# A nanobody against a DUF4240 domain-containing protein

The target is a DUF4240 domain-containing protein from Actinomycetes.

Target sequence: MDETGFWQLVDDARDAAAGDPEEQAEALVERLLRLTPDEVVDFARQFEARFQRAYTVELWGAAYLLLGGASEDGFDYFRCWLIGQGRDVFEGAVHQPDELAELVPDFDEDEDGDGEELGYAADEAYERLTGLPLPDLGVRQPPVAAGPSFDFADGAAMAARYPRLWELYGD

Starting nanobody, numbered sequentially along the chain: QVQLQESGGGLVQAGGSLRLSCAASGNSFRNVRRGWYRQAPGKEREFVAGIVGKRITYADSVKGRFTISRDNAKNTVYLQMNSLKPEDTAVYYCAADRLFSDHEYWGQGTQVTVSS

A model of the two together, with the target as the first chain:
């Protein structure tokens, strides 16, 4: 499965859900069930590649502002959610996280930013197709997010790095 | 570093019920996908049920008879098995899986035997 096929599946699932996150996970699993087990594994590798590429301090700080705090688990789910928003939102946010203020202007921490179910869609589909767990993909997340660290609780640092997000979500 | 321990297996008559428990211990055991698999003699291990967030999934063979649930305060997942059939006889394993981890965690298994 190439990058275009990957994003088409993500986009089709999002479009079918019409903004309902529970429907989006269901729609993605339904589409993955139409693939072969090997194609589901390929989808999982594509998803993981984006998940790993989004593991940056700069994006984590933006997630911290949007969510009102972001643990390591919370940032994992946020990255899954971000992939679920499609290529343009994902790539824009990874390259310039403060752009999230414009890319997702209606972000609501009670409704958005939790992609836990999306992150496991390939595991579910593979189990339903084969009765077996999804194979080990052979890739590990680095122990430390990419980029220079800084204190997300430091309001001055956050305001300087994320002026647009700070105006909307800062304290 | 996660350890899983199943309990609640045993012998039961067809049509009966059992409740399996899977207690988890270890650090960093929050907000992971949990599930149940089973392995009958001479067969491969097969998926039974899974839970992540609000999403619950069942194998077709157990849908409507089995219910998976979670108690986060106890780090425990349950499998309520009703209307048991001899075909449900197997060793039942609980599993935990973190996002994009190179490791799945498995319990030691608990035997369920359903007599005719």
């Amino acid at each position: 499965m190439d990058e275009t096929g990957f994003w088409q599946l993500v986009d089709d699932a999002r479009d079918a859900a019409a903004g309902d996150p529970e429907e989006q996970a269901e729609a993605l699993v339904e589409r993955l069930l139409r693939l072969t087990p090997d194609e589901v594994v390929d989808f999982a590798r594509q998803f993981e590649a984006r998940f790993q590429r989004a593991y940056t301090v700069e994006l984590w700080g933006a997630a911290y502002l949007l969510l009102g705090g972001a643990s390591e688990d919370g940032f994992d789910y946020f990255r899954c959610w971000l992939i679920g928003q499609g290529r343009d939102v994902f790539e824009g946010a990874v390259h310039q996280p403060d752009e999230l203020a414009e890319l997702v202007p209606d972000f609501d921490e009670d409704e958005d930013g939790d992609g836990e179910e999306l992150g496991y869609a390939a595991d579910e589909a593979y189990e339903r197709l084969t009765g077996l767990p999804l194979p080990d993909l052979g890739v590990r997340q680095p122990p430390v997010a990419a980029g220079p660290s800084f204190d997300f609780a430091d309001g001055a640092a956050m305001a300087a790095r994320y002026p647009r997000l700070w105006e909307l979500y800062g304290d | 570093q996660v350890q899983l321990q199943e309990s609640g297996g045993g012998l039961v008559q067809a049509g009966g019920s059992l409740r399996l428990s899977c207690a988890a211990s270890g650090n960093s055991f929050r907000n992971v996908r949990r599930g149940w698999y089973r392995q009958a003699p001479g067969k491969e291990r097969e998926f039974v049920a899974g839970i992540v967030g609000k999403r619950i999934t069942y194998a077709d063979s157990v849908k409507g008879r089995f219910t998976i649930s979670r108690d986060n305060a106890k780090n425990t997942v349950y499998l309520q098995m009703n209307s048991l059939k001899p075909e449900d006889t197997a060793v039942y394993y609980c599993a935990a899986d973190r996002l994009f981890s190179d490791h799945e965690y498995w319990g030691q298994g608990t035997q369920v035997t359903v007599s005719s």

Every structure and binding outcome here comes from computation, not from experiment.

## Around the target's Tyr77 and Tyr120

What happens with N31I+E104D? The binder's Asn31, in CDR1, lies against the target's Tyr77 with a backbone hydrogen bond, and Glu104, in CDR3, rests on target Pro133. The modelled interface deteriorates sharply from the starting baseline. The mutant cannot be placed reliably on the target, so contacts offer no explanation.

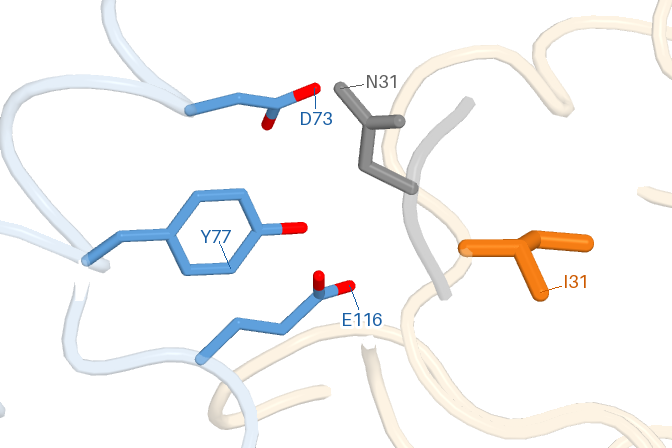
N31I overlaid on the earlier pose near Asp73, Tyr77 and Glu116, with the old side chain gray, the new one orange and target residues blue. Only one of the repeated predictions is pictured each time, with dashes for its possible hydrogen bonds; only those that persist from model to model count as bonds in the text.

How does R55I+D97S fare? The binder's Arg55, in CDR2, forms salt bridges with target Glu26 and Glu124, while Asp97, in CDR3, makes a backbone hydrogen bond to target Tyr120. The result is a large predicted loss. The binder shifts, with Ile55 against target Asp123 and Glu124 and Ser97 lacking a stable partner. Losing a positive charge on this acidic surface probably contributes.

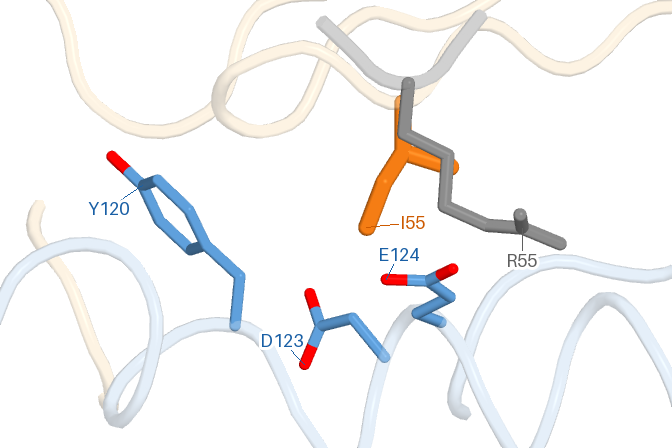
R55I with target Tyr120, Asp123 and Glu124, the old binder overlaid on the new pose.

What about R33I+R55S? Besides Arg55, this replaces the binder's CDR1 Arg33, which lies on target Tyr120 and pairs with Glu127. The mutant ranks far worse. Ile33 makes no lasting contact, and Ser55 sits against target Glu124 and Arg128 without salt bridges. Binder Arg30 and Arg34 find acidic partners in a shifted pose, apparently too little compensation.

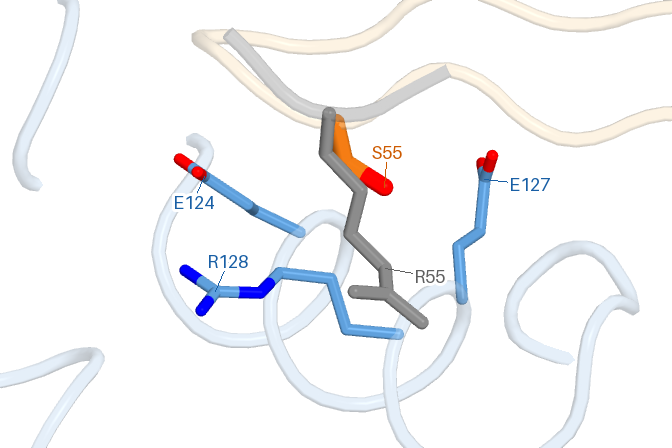
R55S with target Glu124, Glu127 and Arg128, the old binder overlaid on the new pose.

What does V52G+D97E do? The binder's Val52, in CDR2, rests on target Glu116 and Tyr120, and Asp97 sits near the like-charged target Asp123. The pair is predicted to weaken binding. Gly52 only grazes the target, Glu97 keeps the charge conflict, and binder positions 97 and 99 lose their backbone hydrogen bonds to Tyr120. A looser hold on that tyrosine may be the cost.

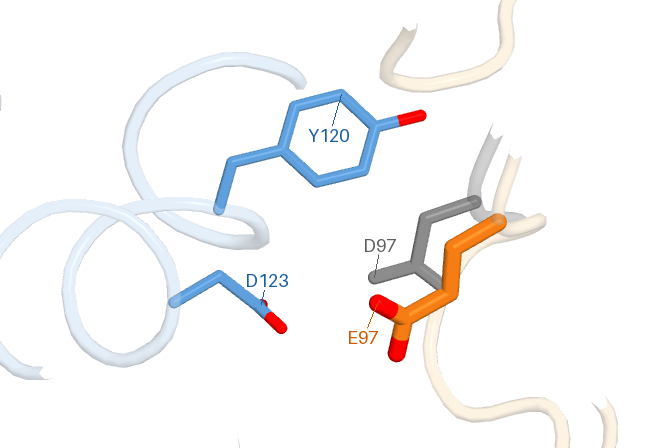
D97E beside target Tyr120 and Asp123.

## The CDR3 loop

How does R33M+F100N compare? Binder Arg33 pairs with target Glu127, and Phe100 nestles among the target's Phe47, Glu48 and Phe51. The modelled interface deteriorates greatly. Met33 has no stable partner, and Asn100 leaves the aromatic patch for target Gln141. Either the missing salt bridge or the missing ring could matter.

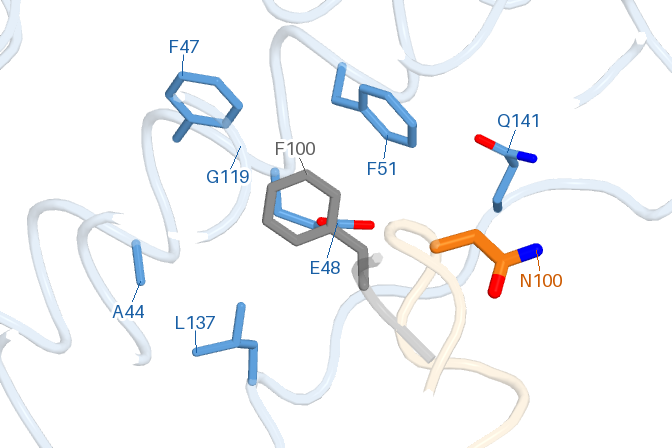
F100N with target Phe47, Glu48, Phe51 and Gln141.

And D97E+L99R? Binder Asp97 neighbours target Asp123, while Leu99 fills a pocket formed by target Phe51, Tyr77, Cys80, Gly119 and Tyr120. This mutant ranks worse. Arg99 gains a salt bridge to Asp123 but keeps only Tyr120 from the pocket, and Glu97 lies near both Asp123 and Glu127. The new ion pair seemingly cannot offset lost nonpolar packing and added repulsion.

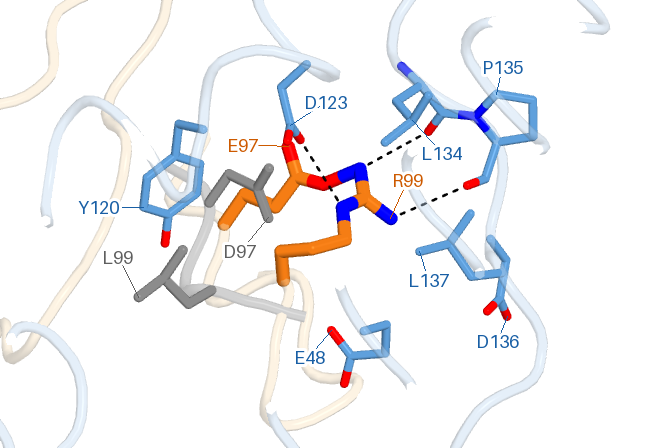
L99R+D97E with target Glu48, Tyr120 and Asp123.

## CDR2 and the acidic helices

What follows from K54N+D97N? The binder's Lys54 has a salt bridge to target Glu22 and a backbone hydrogen bond to Glu117, and Asp97 sits by target Asp123. The modelled interface improves, and this mutant becomes the baseline. Asn54 hydrogen-bonds to Glu22, and both positions keep their backbone bonds. Neutral Asn97 ends the conflict with Asp123, a plausible reason, though neither mutation is tested alone.

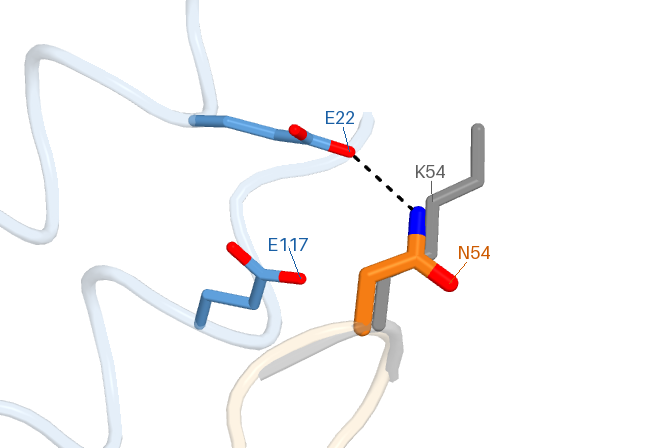
K54N beside target Glu22 and Glu117.

Where does N54V+R55N lead? The binder's Asn54 bonds to target Glu22 and Glu117, and Arg55 bridges Glu26 and Glu124. The predicted loss is large. No dependable pose emerges, so it is only an inference that stripping these polar side chains unmoors CDR2.

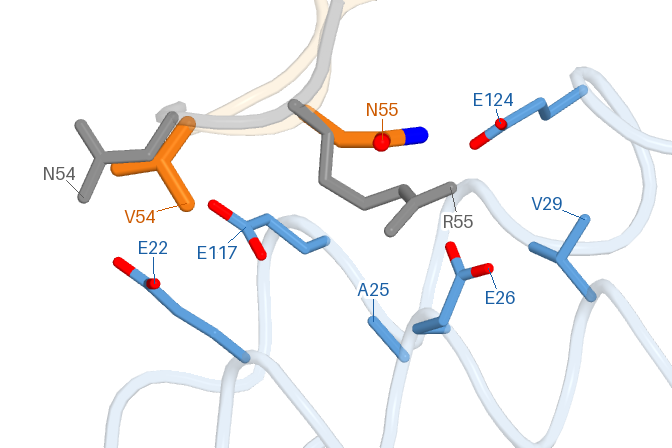
R55N+N54V overlaid on the earlier pose near target Glu22, Glu26, Glu117 and Glu124.

How does R55H+D102Y rank? Binder Arg55 spans target Glu26 and Glu124, while Asp102, in CDR3, pairs with target Arg140 and lies near Asp136. It falls far below the baseline. His55 hydrogen-bonds to Glu124 only, and Tyr102 bonds to target Glu48. Both positions give up salt bridges, and histidine, shorter and mostly uncharged, is probably a poor substitute for arginine.

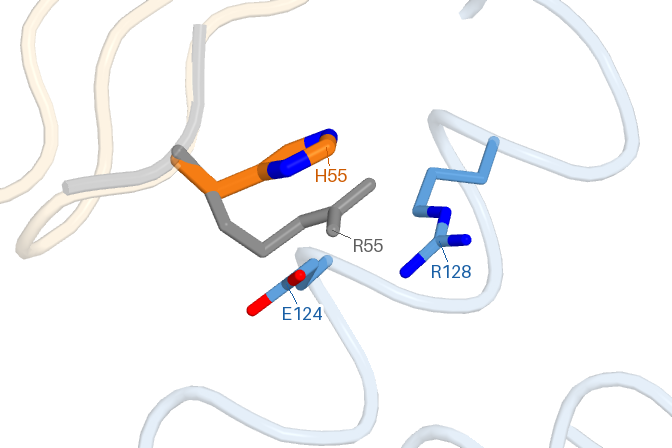
R55H with target Glu124 and Arg128, the old binder overlaid on the new pose.

What comes of N54Y+R55S? Binder Asn54 again starts out bonded to target Glu22, and Arg55 to Glu26 and Glu124. These mutations are predicted to weaken binding greatly. Tyr54 keeps only the backbone bond to target Glu117, and Ser55 scarcely reaches the surface. Every Arg55 replacement accompanies a large loss, suggesting that its length and charge both count.

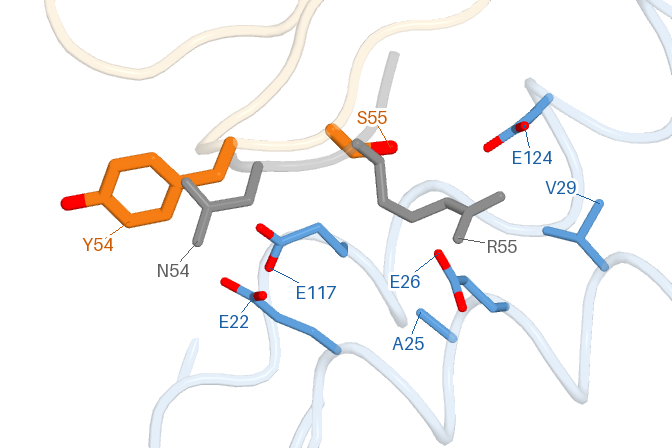
R55S+N54Y with target Glu22, Glu26, Glu117 and Glu124.

## The pocket beside Tyr120

What is the effect of V52A+L99I? Binder Val52 touches target Glu116 and Tyr120, and Leu99 now contacts target Phe51, Asp76, Cys80, Gly119 and Tyr120. The ranking is essentially unchanged, and the baseline stays. Ala52 still meets Tyr120, while Ile99 occupies much the same pocket and keeps the backbone hydrogen bond. These conservative swaps appear to preserve the main packing.

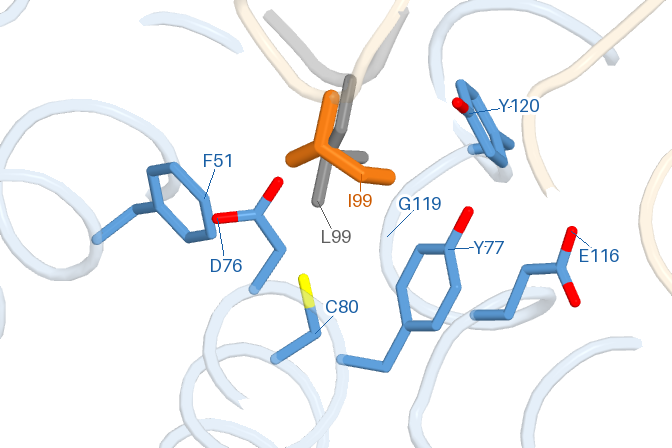
L99I among target Phe51, Tyr77, Cys80, Gly119 and Tyr120.

How about V32T+L99W? The binder's Val32, in CDR1, only brushes target Tyr77, Glu116 and Tyr120, whereas Leu99 sits in the pocket. A large predicted loss follows. Thr32 remains peripheral. Trp99 touches much of the pocket and bonds to the target's Gly119 backbone, but loses Phe51 and the backbone bond to Tyr120. Its ring may be too bulky to seat as leucine does.

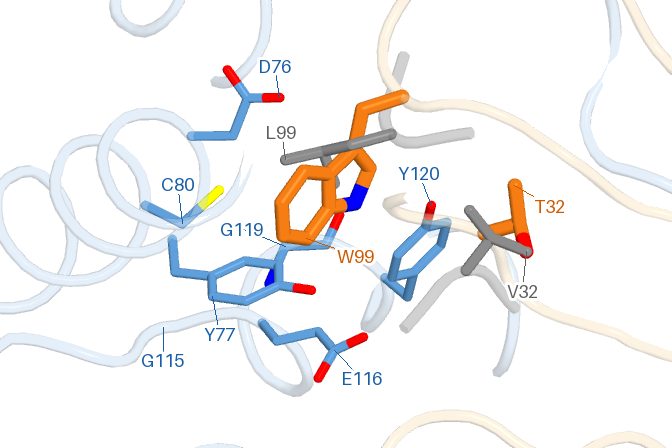
L99W+V32T with target Asp76, Tyr77, Cys80, Gly119 and Tyr120.

What does N97L+E104P bring? Binder Asn97 makes a backbone hydrogen bond to target Tyr120, and Glu104 rests on target Pro133. The pair gives a predicted gain and becomes the baseline. Leu97 keeps the bond and adds packing against Tyr120 and Asp123, while Pro104 stays on Pro133. The added packing and the removal of another negative charge could both help.

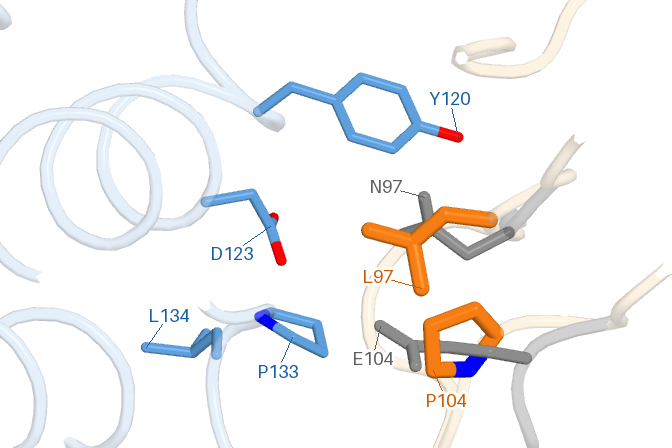
N97L+E104P with target Tyr120, Asp123 and Pro133.

## Arg33 and the CDR3 side chains

How does R33N+F100S do? Binder Arg33 now lies along target Tyr120 and Glu124 while pairing with Glu127, and Phe100 contacts the target's Phe47, Glu48 and Phe51. The mutant ranks much worse. Asn33 has no lasting contact, Ser100 only skims the patch, and binder Arg55 loses its bridge to target Glu26. The shorter side chains probably cannot reach their former partners.

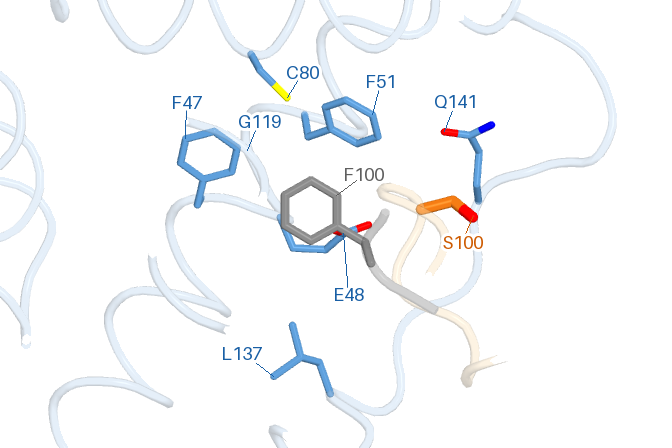
F100S with target Phe47, Glu48, Phe51 and Gln141.

What happens with R98I+F100T? Binder Arg98, paired with target Asp73 at the start, now only grazes Tyr120, while Phe100 lies on the aromatic patch. Predicted binding holds about level, and the baseline is kept. Ile98 is equally marginal, and Thr100 touches target Gln141 instead. The ring thus seems dispensable here, which points to Arg33 in the earlier losses involving both positions.

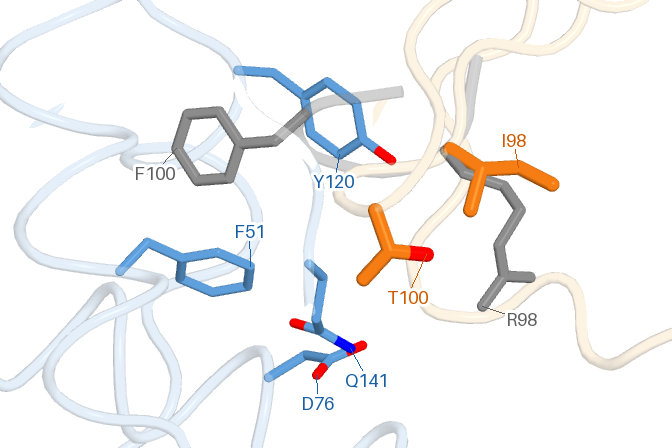
F100T+R98I with target Phe51, Tyr120 and Gln141, the old binder overlaid on the new pose.

And R33V+L97S? Binder Arg33 and Leu97 both lie against target Tyr120, with Arg33 also paired to Glu127. The modelled interface deteriorates. Val33 finds no stable partner and Ser97 hardly meets Tyr120. Binder Arg34 moves against that tyrosine and Arg98 pairs with target Glu72, but these apparently fail to replace the lost contacts.

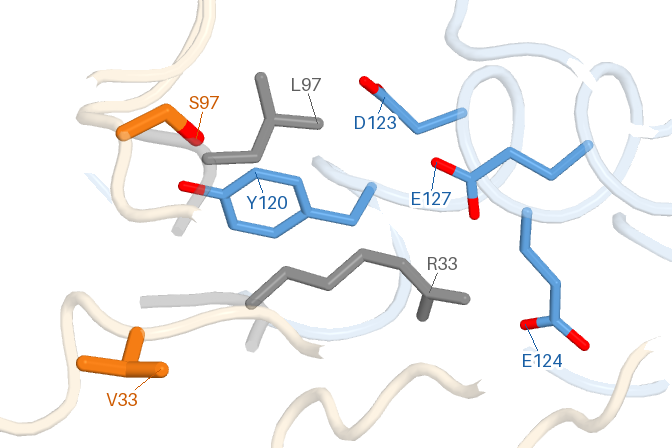
L97S+R33V with target Tyr120, Asp123, Glu124 and Glu127.

## The whole interface

The best design carries K54N+D97L+E104P relative to the start. It ranks better than the starting nanobody, and its interface is predicted with confidence.

Final sequence: QVQLQESGGGLVQAGGSLRLSCAASGNSFRNVRRGWYRQAPGKEREFVAGIVGNRITYADSVKGRFTISRDNAKNTVYLQMNSLKPEDTAVYYCAALRLFSDHPYWGQGTQVTVSS

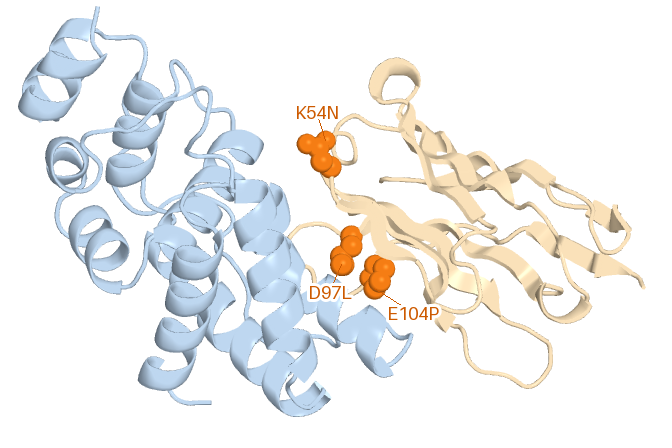
The final complex, with the target pale blue, the binder pale orange and side chains that differ from the start as orange spheres.

What does this target want from a binder? The predictions favor arginines at binder positions 33 and 55, reaching target Glu127 and the Glu26/Glu124 pair. They favor a medium-sized aliphatic residue, leucine or isoleucine, at 99 in the pocket by target Phe51, Cys80 and Tyr120. At 97 they favor leucine, or asparagine in the previous baseline, with the backbone bond to Tyr120 intact.

Asparagine at binder position 54 and proline at 104 suit the modelled interface, valine or alanine serves at 52, and 98 and 100 show some freedom. The binder's Tyr37, Phe47 and Thr57, never mutated, cover the target's stretch from Glu124 to Pro133.

The predictions argue against replacing Arg33 or Arg55, and against an acidic residue or serine at 97, arginine or tryptophan at 99, and glycine at 52. Because all mutations came in pairs, these preferences are inferred from patterns across mutants.